The target was a SnoaL-like domain-containing protein from Pseudomonadota.

Target sequence: MQAADPLAVVQRFFRRAGTAQDVSEIAELVSEDVDWFVAGDLETVPWIGRKAGRAGAAQFYAQIREQLISERFEITTFVAQGERVLALGELASRVRRTGKLIESEFAFDFVVKNGLITRFRLFEDSFAVAAACA

Starting minibinder sequence: DEKEKFEKATEEFKKYLKENGVDIFDDDAVLKALKKFRKEKGMSANVDLEDVDGEREITLYPPPY

Computed backbone of the complex, before any changes:
Amino acid sequence: MQAADPLAVVQRFFRRAGTAQDVSEIAELVSEDVDWFVAGDLETVPWIGRKAGRAGAAQFYAQIREQLISERFEITTFVAQGERVLALGELASRVRRTGKLIESEFAFDFVVKNGLITRFRLFEDSFAVAAACA
Amino acid sequence: DEKEKFEKATEEFKKYLKENGVDIFDDDAVLKALKKFRKEKGMSANVDLEDVDGEREITLYPPPY
């Protein structure tokens, strides 16, 4: 049951996030009742905050693709225990509108149940993200 | 073509792992090797490691974020 293994689901999620032509393909790995939230300056940063269902997950990646140029995104560590998966690493993404660079370490925090992501958190340097969007 | 770029990089990375004697079933060792590979190639790539019937599939893919 490799497809249902939480780590495998998260790895597939990131691969789809990077390769899928349609962001809806990414959202297929997310449950409709997903608990999706990214904290930060909601007035300044358009892609963060709470997202509802598969449509919200797709919207997140559509906004990312529209508004950012990724210069570096490197997962350096996975930690998996039961249904929970953490992906740790670092990123550098340039904001298209401002030309400013976001540089941050990150932690993605997932819960996977029955082959679907049911909880999504991205922890990053929210000050750096907001400053780059300003 | 970015798809072709990452297909080529995948084959190069597999060769790199073999040449450096990296245990491909050791996720941490593969990720450490990828860190060096990224630097040497000047390329931001991530790896998908899937186990199928005792065989490990290794695929590099572009930044998702």
């Amino acid at each position: 049951m490799q497809a249902a293994d939480p780590l495998a689901v998260v790895q597939r999620f990131f691969r789809r996030a990077g390769t899928a032509q349609d962001v809806s393909e990414i959202a297929e790995l997310v449950s409709e009742d997903v608990d999706w939230f990214v904290a930060g300056d909601l007035e300044t940063v358009p892609w963060i905050g709470r997202k509802a269902g598969r449509a919200g997950a797709a919207q997140f990646y559509a906004q990312i693709r529209e508004q950012l140029i990724s210069e570096r995104f490197e997962i350096t560590t996975f930690v998996a225990q039961g249904e929970r998966v953490l992906a740790l690493g670092e990123l550098a993404s340039r904001v298209r509108r401002t030309g400013k660079l976001i540089e941050s370490e990150f932690a993605f925090d997932f819960v996977v149940k029955n082959g679907l992501i049911t909880r999504f958190r991205l922890f990053e340097d929210s000050f750096a993200v907001a400053a780059a969007c300003a | 073509d970015e798809k072709e770029k990452f297909e080529k990089a995948t084959e190069e990375f597999k060769k790199y792992l073999k040449e450096n004697g990296v245990d491909i079933f050791d996720d941490d060792a593969v990720l450490k090797a990828l860190k060096k590979f990224r630097k040497e190639k000047g390329m931001s790539a991530n790896v998908d490691l899937e186990d199928v019937d005792g065989e490990r599939e290794i695929t590099l893919y572009p930044p998702p974020y």

All structures and effects on binding were computed, and none was tested by experiment.

## Mutant 1: Glu50→Asp/Tyr65→Val

In the starting design, which served as the first reference, Glu50 formed a salt bridge with target Arg12. Tyr65 hydrogen-bonded to target Trp47 and Glu124 and lay against Ile64, Leu68, Phe73, Leu91 and Leu122. Relative to the reference, Glu50→Asp/Tyr65→Val was predicted to give an equivalent binder, and it was not kept. Asp50 had no stable partner, and Val65 only grazed the target. The contacts did not explain why these losses cost so little.

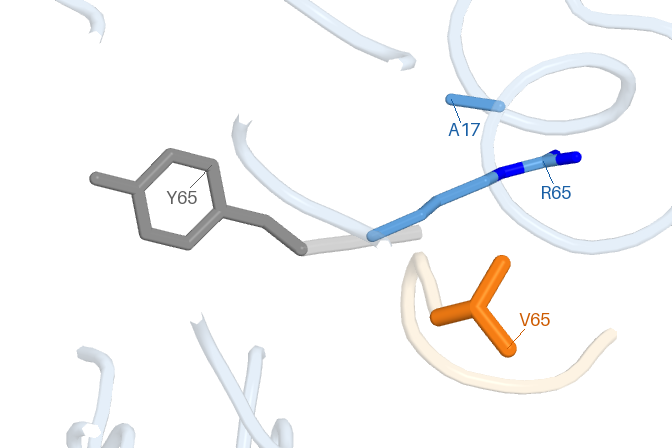
Tyr65→Val is shown near target Ala17 and Arg65, with the old binder overlaid on the new pose (old side chain gray, new orange, target residues blue). Throughout, dashed lines are the polar contacts of just the one model drawn; the discussion ignores those that don't recur across predictions.

## Mutant 2: Leu49→Asn

Leu49, in the binder's first strand, made a backbone hydrogen bond to target Gln11. The modeled complex bearing Leu49→Asn was about as tight as that of the reference, which was retained. Asn49 only brushed Gln11, while binder Asp48 gained contact with it, perhaps in compensation.

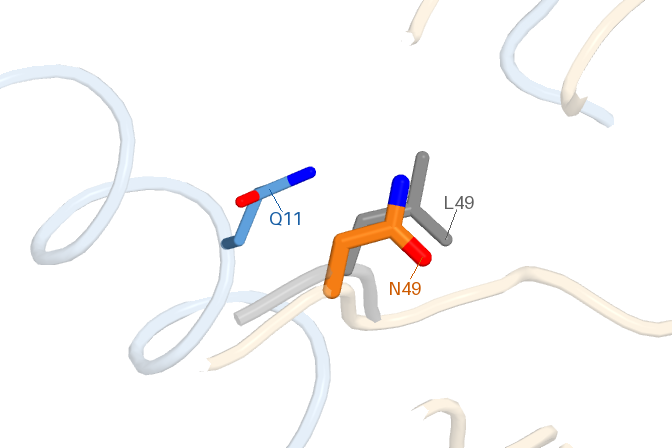
Leu49→Asn is shown beside target Gln11.

## Mutant 3: Gly42→Arg/Tyr65→Phe

Binder loop residue Gly42 had no persistent target contact, whereas Tyr65 made both polar and nonpolar ones. Following Gly42→Arg/Tyr65→Phe, the target was predicted to be bound better, and this mutant became the reference. Arg42 also lacked a steady partner. Phe65 gave up the tyrosine's side-chain hydrogen bonds, kept its backbone bond to target Ser70, and settled among target Phe60, Tyr61, Ile64, Phe73 and Phe108. Losing the hydroxyl plausibly suited this aromatic pocket, although neither edit was tested alone.

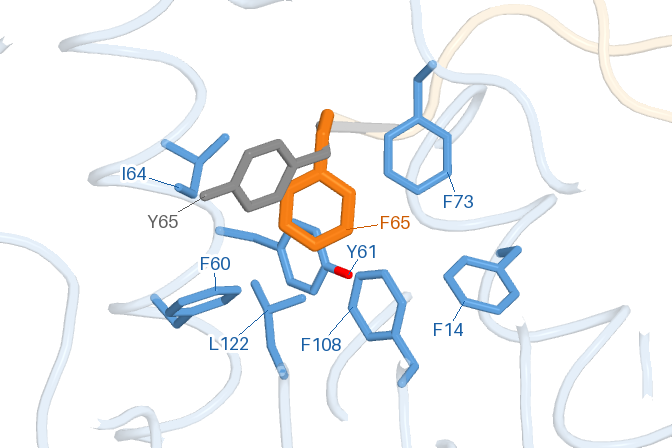
Tyr65→Phe is shown among target residues including Phe60, Tyr61, Ile64, Phe73 and Phe108.

## Mutant 4: Glu2→Leu/Pro64→Asp

Glu2, in the binder's first helix, made no lasting target contact, while Pro64, in the terminal loop, rested on target Phe14, Ala17 and Phe73. The predicted affinity conferred by Glu2→Leu/Pro64→Asp fell far below that of the reference, and the edits were discarded. No reliable bound arrangement emerged. Placing a carboxylate on a nonpolar surface was the likelier cause, though not an isolated one.

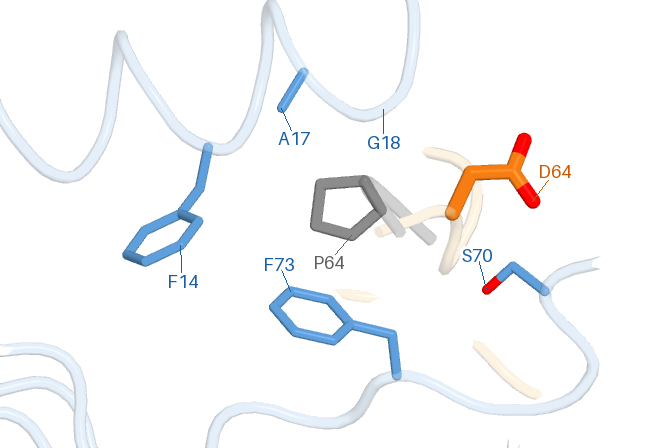
Pro64→Asp is shown with target Phe14, Ala17, Gly18, Ser70 and Phe73.

## Mutant 5: Ser44→Thr/Phe65→Met

Binder loop residue Ser44 hydrogen-bonded to the backbone of target Phe73, and Phe65 occupied the aromatic pocket. Relative to the reference, Ser44→Thr/Phe65→Met gave a better predicted binder, and both edits were carried forward. Thr44 kept the hydrogen bond and added contact with target Arg72, while Met65 lay against target Ile64, Phe73, Phe108 and Leu122. Binder Arg38 gained a salt bridge to target Glu74, Thr59 a hydrogen bond to target Arg15, and Pro63 contact with target Ser70. The added methyl group, the flexible methionine or both may have improved the fit.

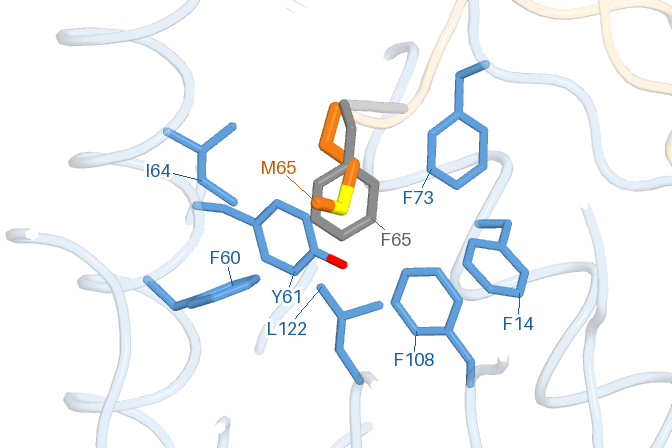
Phe65→Met is shown among target residues including Ile64, Phe73, Phe108 and Leu122.

## Mutant 6: Arg38→Val/Met65→Ala

Arg38, in the binder's second helix, paired with target Glu74 and hydrogen-bonded to the backbone of target Ile75; Met65 filled the pocket. The complex bearing Arg38→Val/Met65→Ala was expected to be far looser, so the reference stood. The binder could not be placed with confidence. Both side chains were probably too short to reach their former partners, but their effects were not separated.

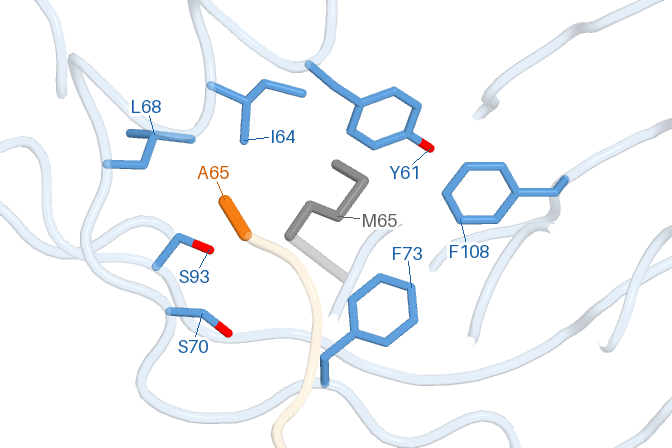
Met65→Ala is shown among target residues including Tyr61, Ile64, Phe73 and Phe108.

## Mutant 7: Arg38→Lys/Asp48→Asn

Binder Arg38 engaged target Glu74 and Ile75, and Asp48, in the first strand, formed a salt bridge with target Arg15. Following Arg38→Lys/Asp48→Asn, the target was predicted to be bound far worse, and the mutant was dropped. Its position on the target was uncertain. Either conservative edit could have mattered, since lysine lacks arginine's broad hydrogen-bonding group and asparagine lacks aspartate's charge.

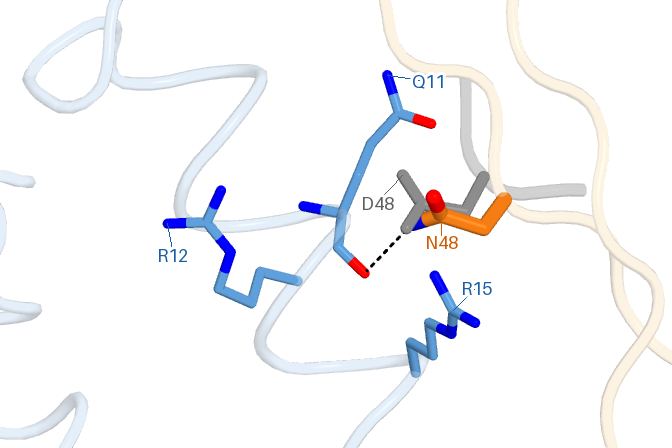
Asp48→Asn is shown with target Gln11, Arg12 and Arg15.

## Mutant 8: Asp48→Glu

Binder Asp48 lay against target Arg15 and paired with its charge. The computed affinity conferred by Asp48→Glu exceeded that of the reference, which this mutant replaced. Glu48 preserved the salt bridge and also reached target Gln11, although binder Thr59 lost its hydrogen bond to Arg15. The extra methylene probably let the same charge fit better against the target helix.

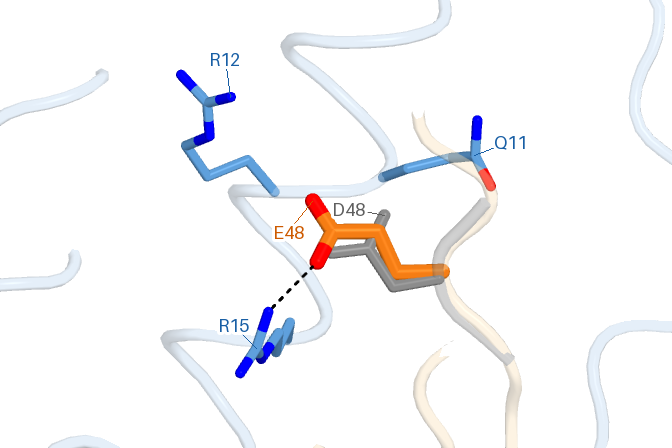
Asp48→Glu is shown with target Gln11, Arg12 and Arg15.

## Mutant 9: Arg38→Gln/Pro64→Asp

Binder Arg38 formed a salt bridge with target Glu74, and Pro64 covered target Phe14, Ala17 and Phe73. Relative to the reference, Arg38→Gln/Pro64→Asp made a far poorer predicted binder and was not adopted. No credible complex was obtained. Lost charge at position 38 or misplaced charge at 64 could have been responsible.

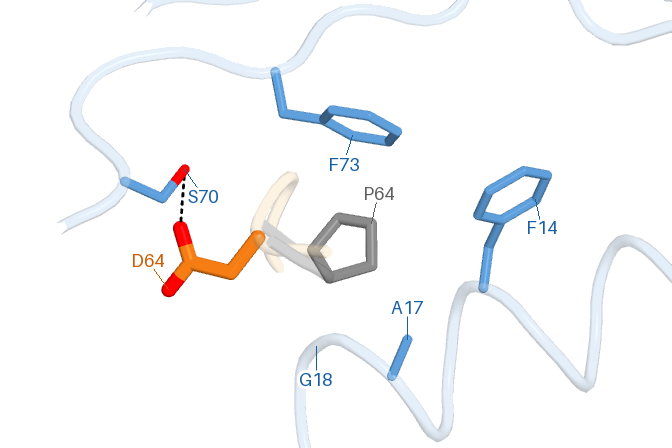
Pro64→Asp is shown near target Phe14, Ala17, Gly18, Ser70 and Phe73.

## Mutant 10: Arg38→Tyr

Binder Arg38, which lay along target Glu74 as an ion pair, was here changed alone. The complex bearing Arg38→Tyr was predicted to be much looser, and the reference was kept. The mutant had no well-defined binding mode. A rigid, neutral ring probably could not replace arginine's reach and polar interactions.

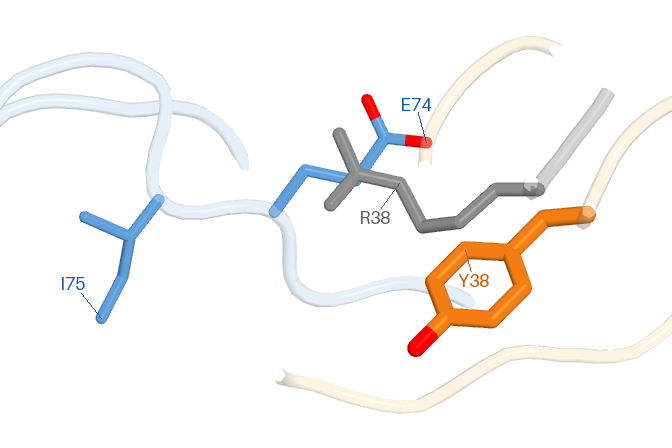
Arg38→Tyr is shown with target Glu74 and Ile75.

## Mutant 11: Pro62→Asn

Pro62, in the binder's terminal loop, sat against target Gly18 and Thr19. Following Pro62→Asn, the target was expected to be bound far worse than by the reference, and the edit was rejected. New contacts could not be reliably assigned. Proline may have supplied both a compact nonpolar surface and the stiffness to direct the tail into the pocket.

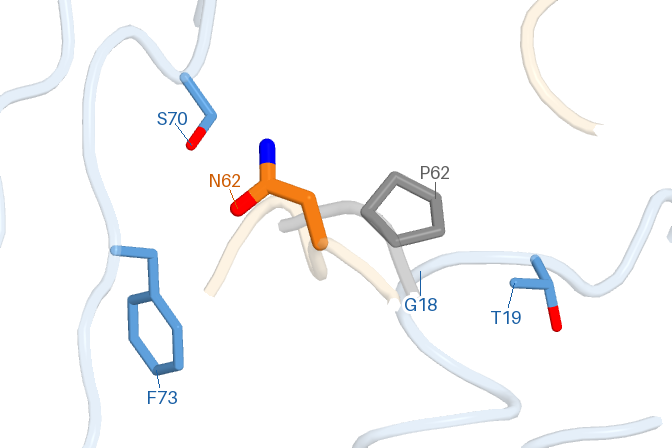
Pro62→Asn is shown with target Gly18, Thr19, Ser70 and Phe73.

## Mutant 12: Leu31→Tyr

Leu31, in the binder's second helix, only skimmed target residues Ile75 to Phe78. The predicted affinity conferred by Leu31→Tyr surpassed that of the reference, and the edit was carried forward. Tyr31 rested on target Thr76 and Phe78, while binder Arg38 lost its salt bridge to target Glu74 but stayed in contact. The larger ring likely covered a strand surface that leucine had scarcely reached.

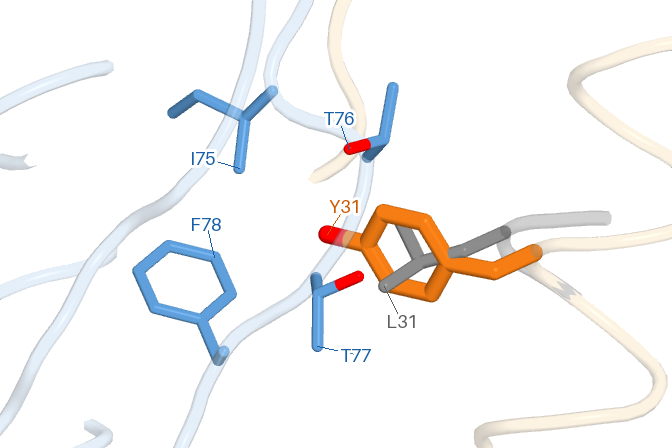
Leu31→Tyr is shown with target Ile75, Thr76, Thr77 and Phe78.

## Mutant 13: Glu50→Phe

Glu50, in the binder's first strand, paired with target Arg12. Relative to the reference, Glu50→Phe gave a comparable predicted binder and was not retained. Phe50 made only glancing contact with target Met1 and Arg12. As in mutant 1, this salt bridge appeared dispensable.

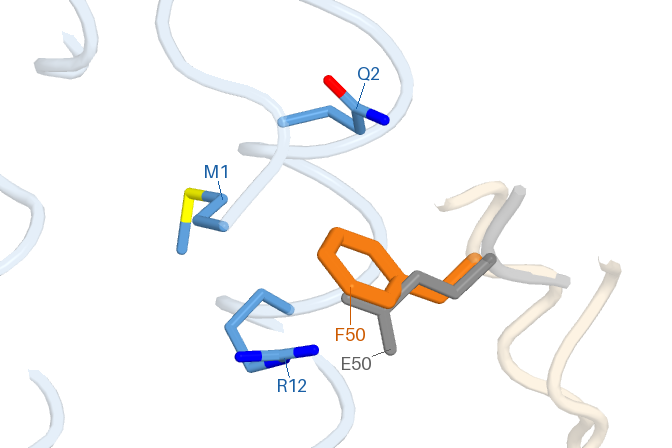
Glu50→Phe is shown with target Met1, Gln2 and Arg12.

## Mutant 14: Glu48→Gln/Pro63→Ile

Binder Glu48 now formed salt bridges with both target Arg12 and Arg15, and Pro63 touched target Ser70 and Phe73. The modeled complex bearing Glu48→Gln/Pro63→Ile was far looser, leaving the reference unchanged. No dependable placement was found. Neutralizing the acid, relaxing the proline-rich tail or both may have been to blame.

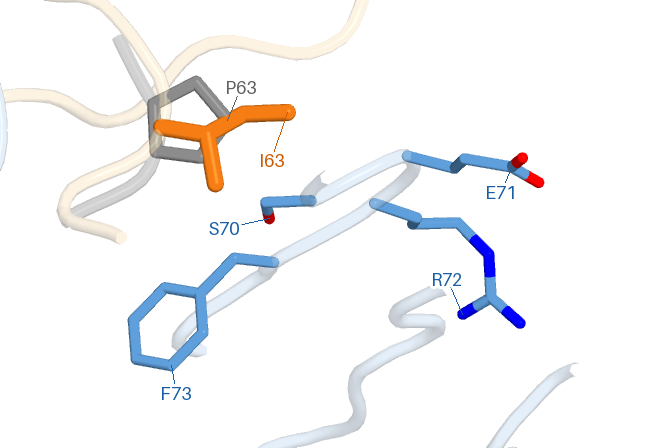
Pro63→Ile is shown with target Ser70, Glu71, Arg72 and Phe73.

## Mutant 15: Arg38→Lys/Glu48→Phe

Binder Arg38 contacted target Glu74 and hydrogen-bonded to the Ile75 backbone, while Glu48 bridged target Arg12 and Arg15. Following Arg38→Lys/Glu48→Phe, the target was predicted to be bound far worse, and the mutant was set aside. Lys38 formed a salt bridge with Glu74 but lacked the backbone bond, and Phe48 touched target Gln11, Arg12 and Arg15 without charge pairing. Binder Glu57 gained a salt bridge to Arg15, Tyr31 left target Thr76, and Met65 exchanged target Tyr61 for Leu122. The new ion pairs apparently did not offset the losses.

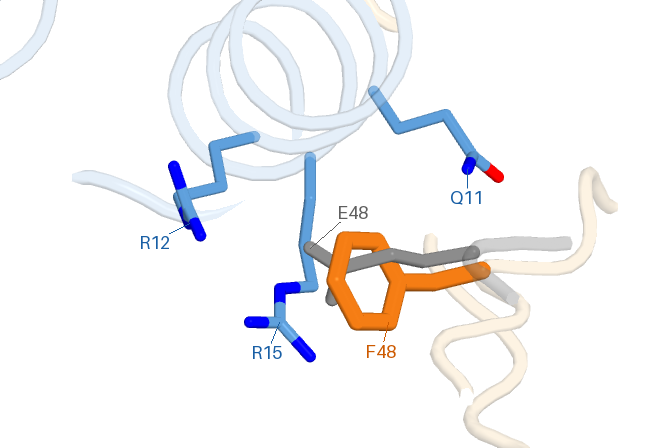
Glu48→Phe is shown with target Gln11, Arg12 and Arg15.

## Mutant 16: Asn46→Asp

Asn46, in the binder's first strand, hydrogen-bonded to the backbone of target Phe73 and Ile75. The predicted affinity conferred by Asn46→Asp trailed that of the reference by a wide margin, and the edit was not kept. The bound geometry was unresolved. An amide both donates and accepts hydrogen bonds along a strand edge, whereas a carboxylate only accepts, which probably explained the loss.

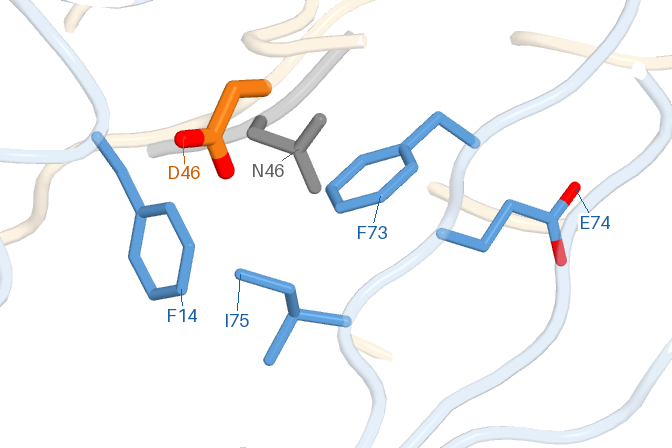
Asn46→Asp is shown with target Phe14, Phe73, Glu74 and Ile75.

## Final design

Mutant 12 was the best overall and was predicted to bind far better than the starting design, from which it differed by Leu31→Tyr/Gly42→Arg/Ser44→Thr/Asp48→Glu/Tyr65→Met.

Final sequence: DEKEKFEKATEEFKKYLKENGVDIFDDDAVYKALKKFRKEKRMTANVELEDVDGEREITLYPPPM

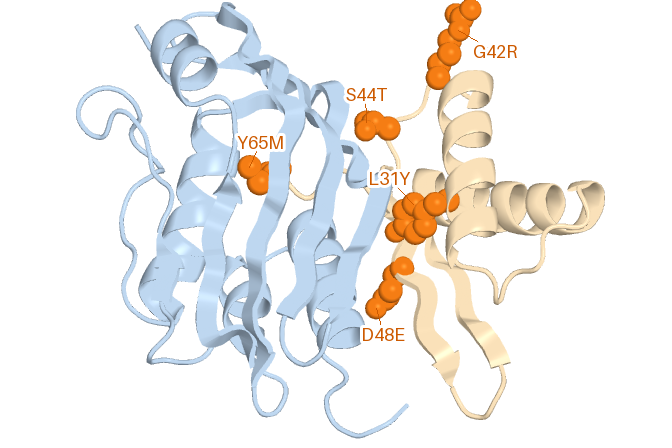
The final complex is shown with the target pale blue, the binder pale orange and side chains that differ from the start as orange spheres.

Along the target strand spanning Arg72 to Phe78, the predictions favored a binder with tyrosine at 31, arginine at 38, and asparagine at 46 to bond with the backbone. Facing target Arg12 and Arg15, they preferred glutamate to aspartate at 48. In the tail, they favored prolines at 62 to 64, followed by a sizable nonpolar residue for the aromatic pocket. Met65 did best there, but only in combination with Thr44, and the contribution of Arg42 was never isolated. Binder positions 49 and 50 tolerated the replacements tried.

The predictions argued most directly against aspartate at 46, tyrosine at 38 and asparagine at 62. On the less specific evidence of paired edits, they also disfavored other replacements of Arg38, even lysine, as well as a neutral residue at 48, isoleucine at 63, aspartate at 64 and alanine at 65.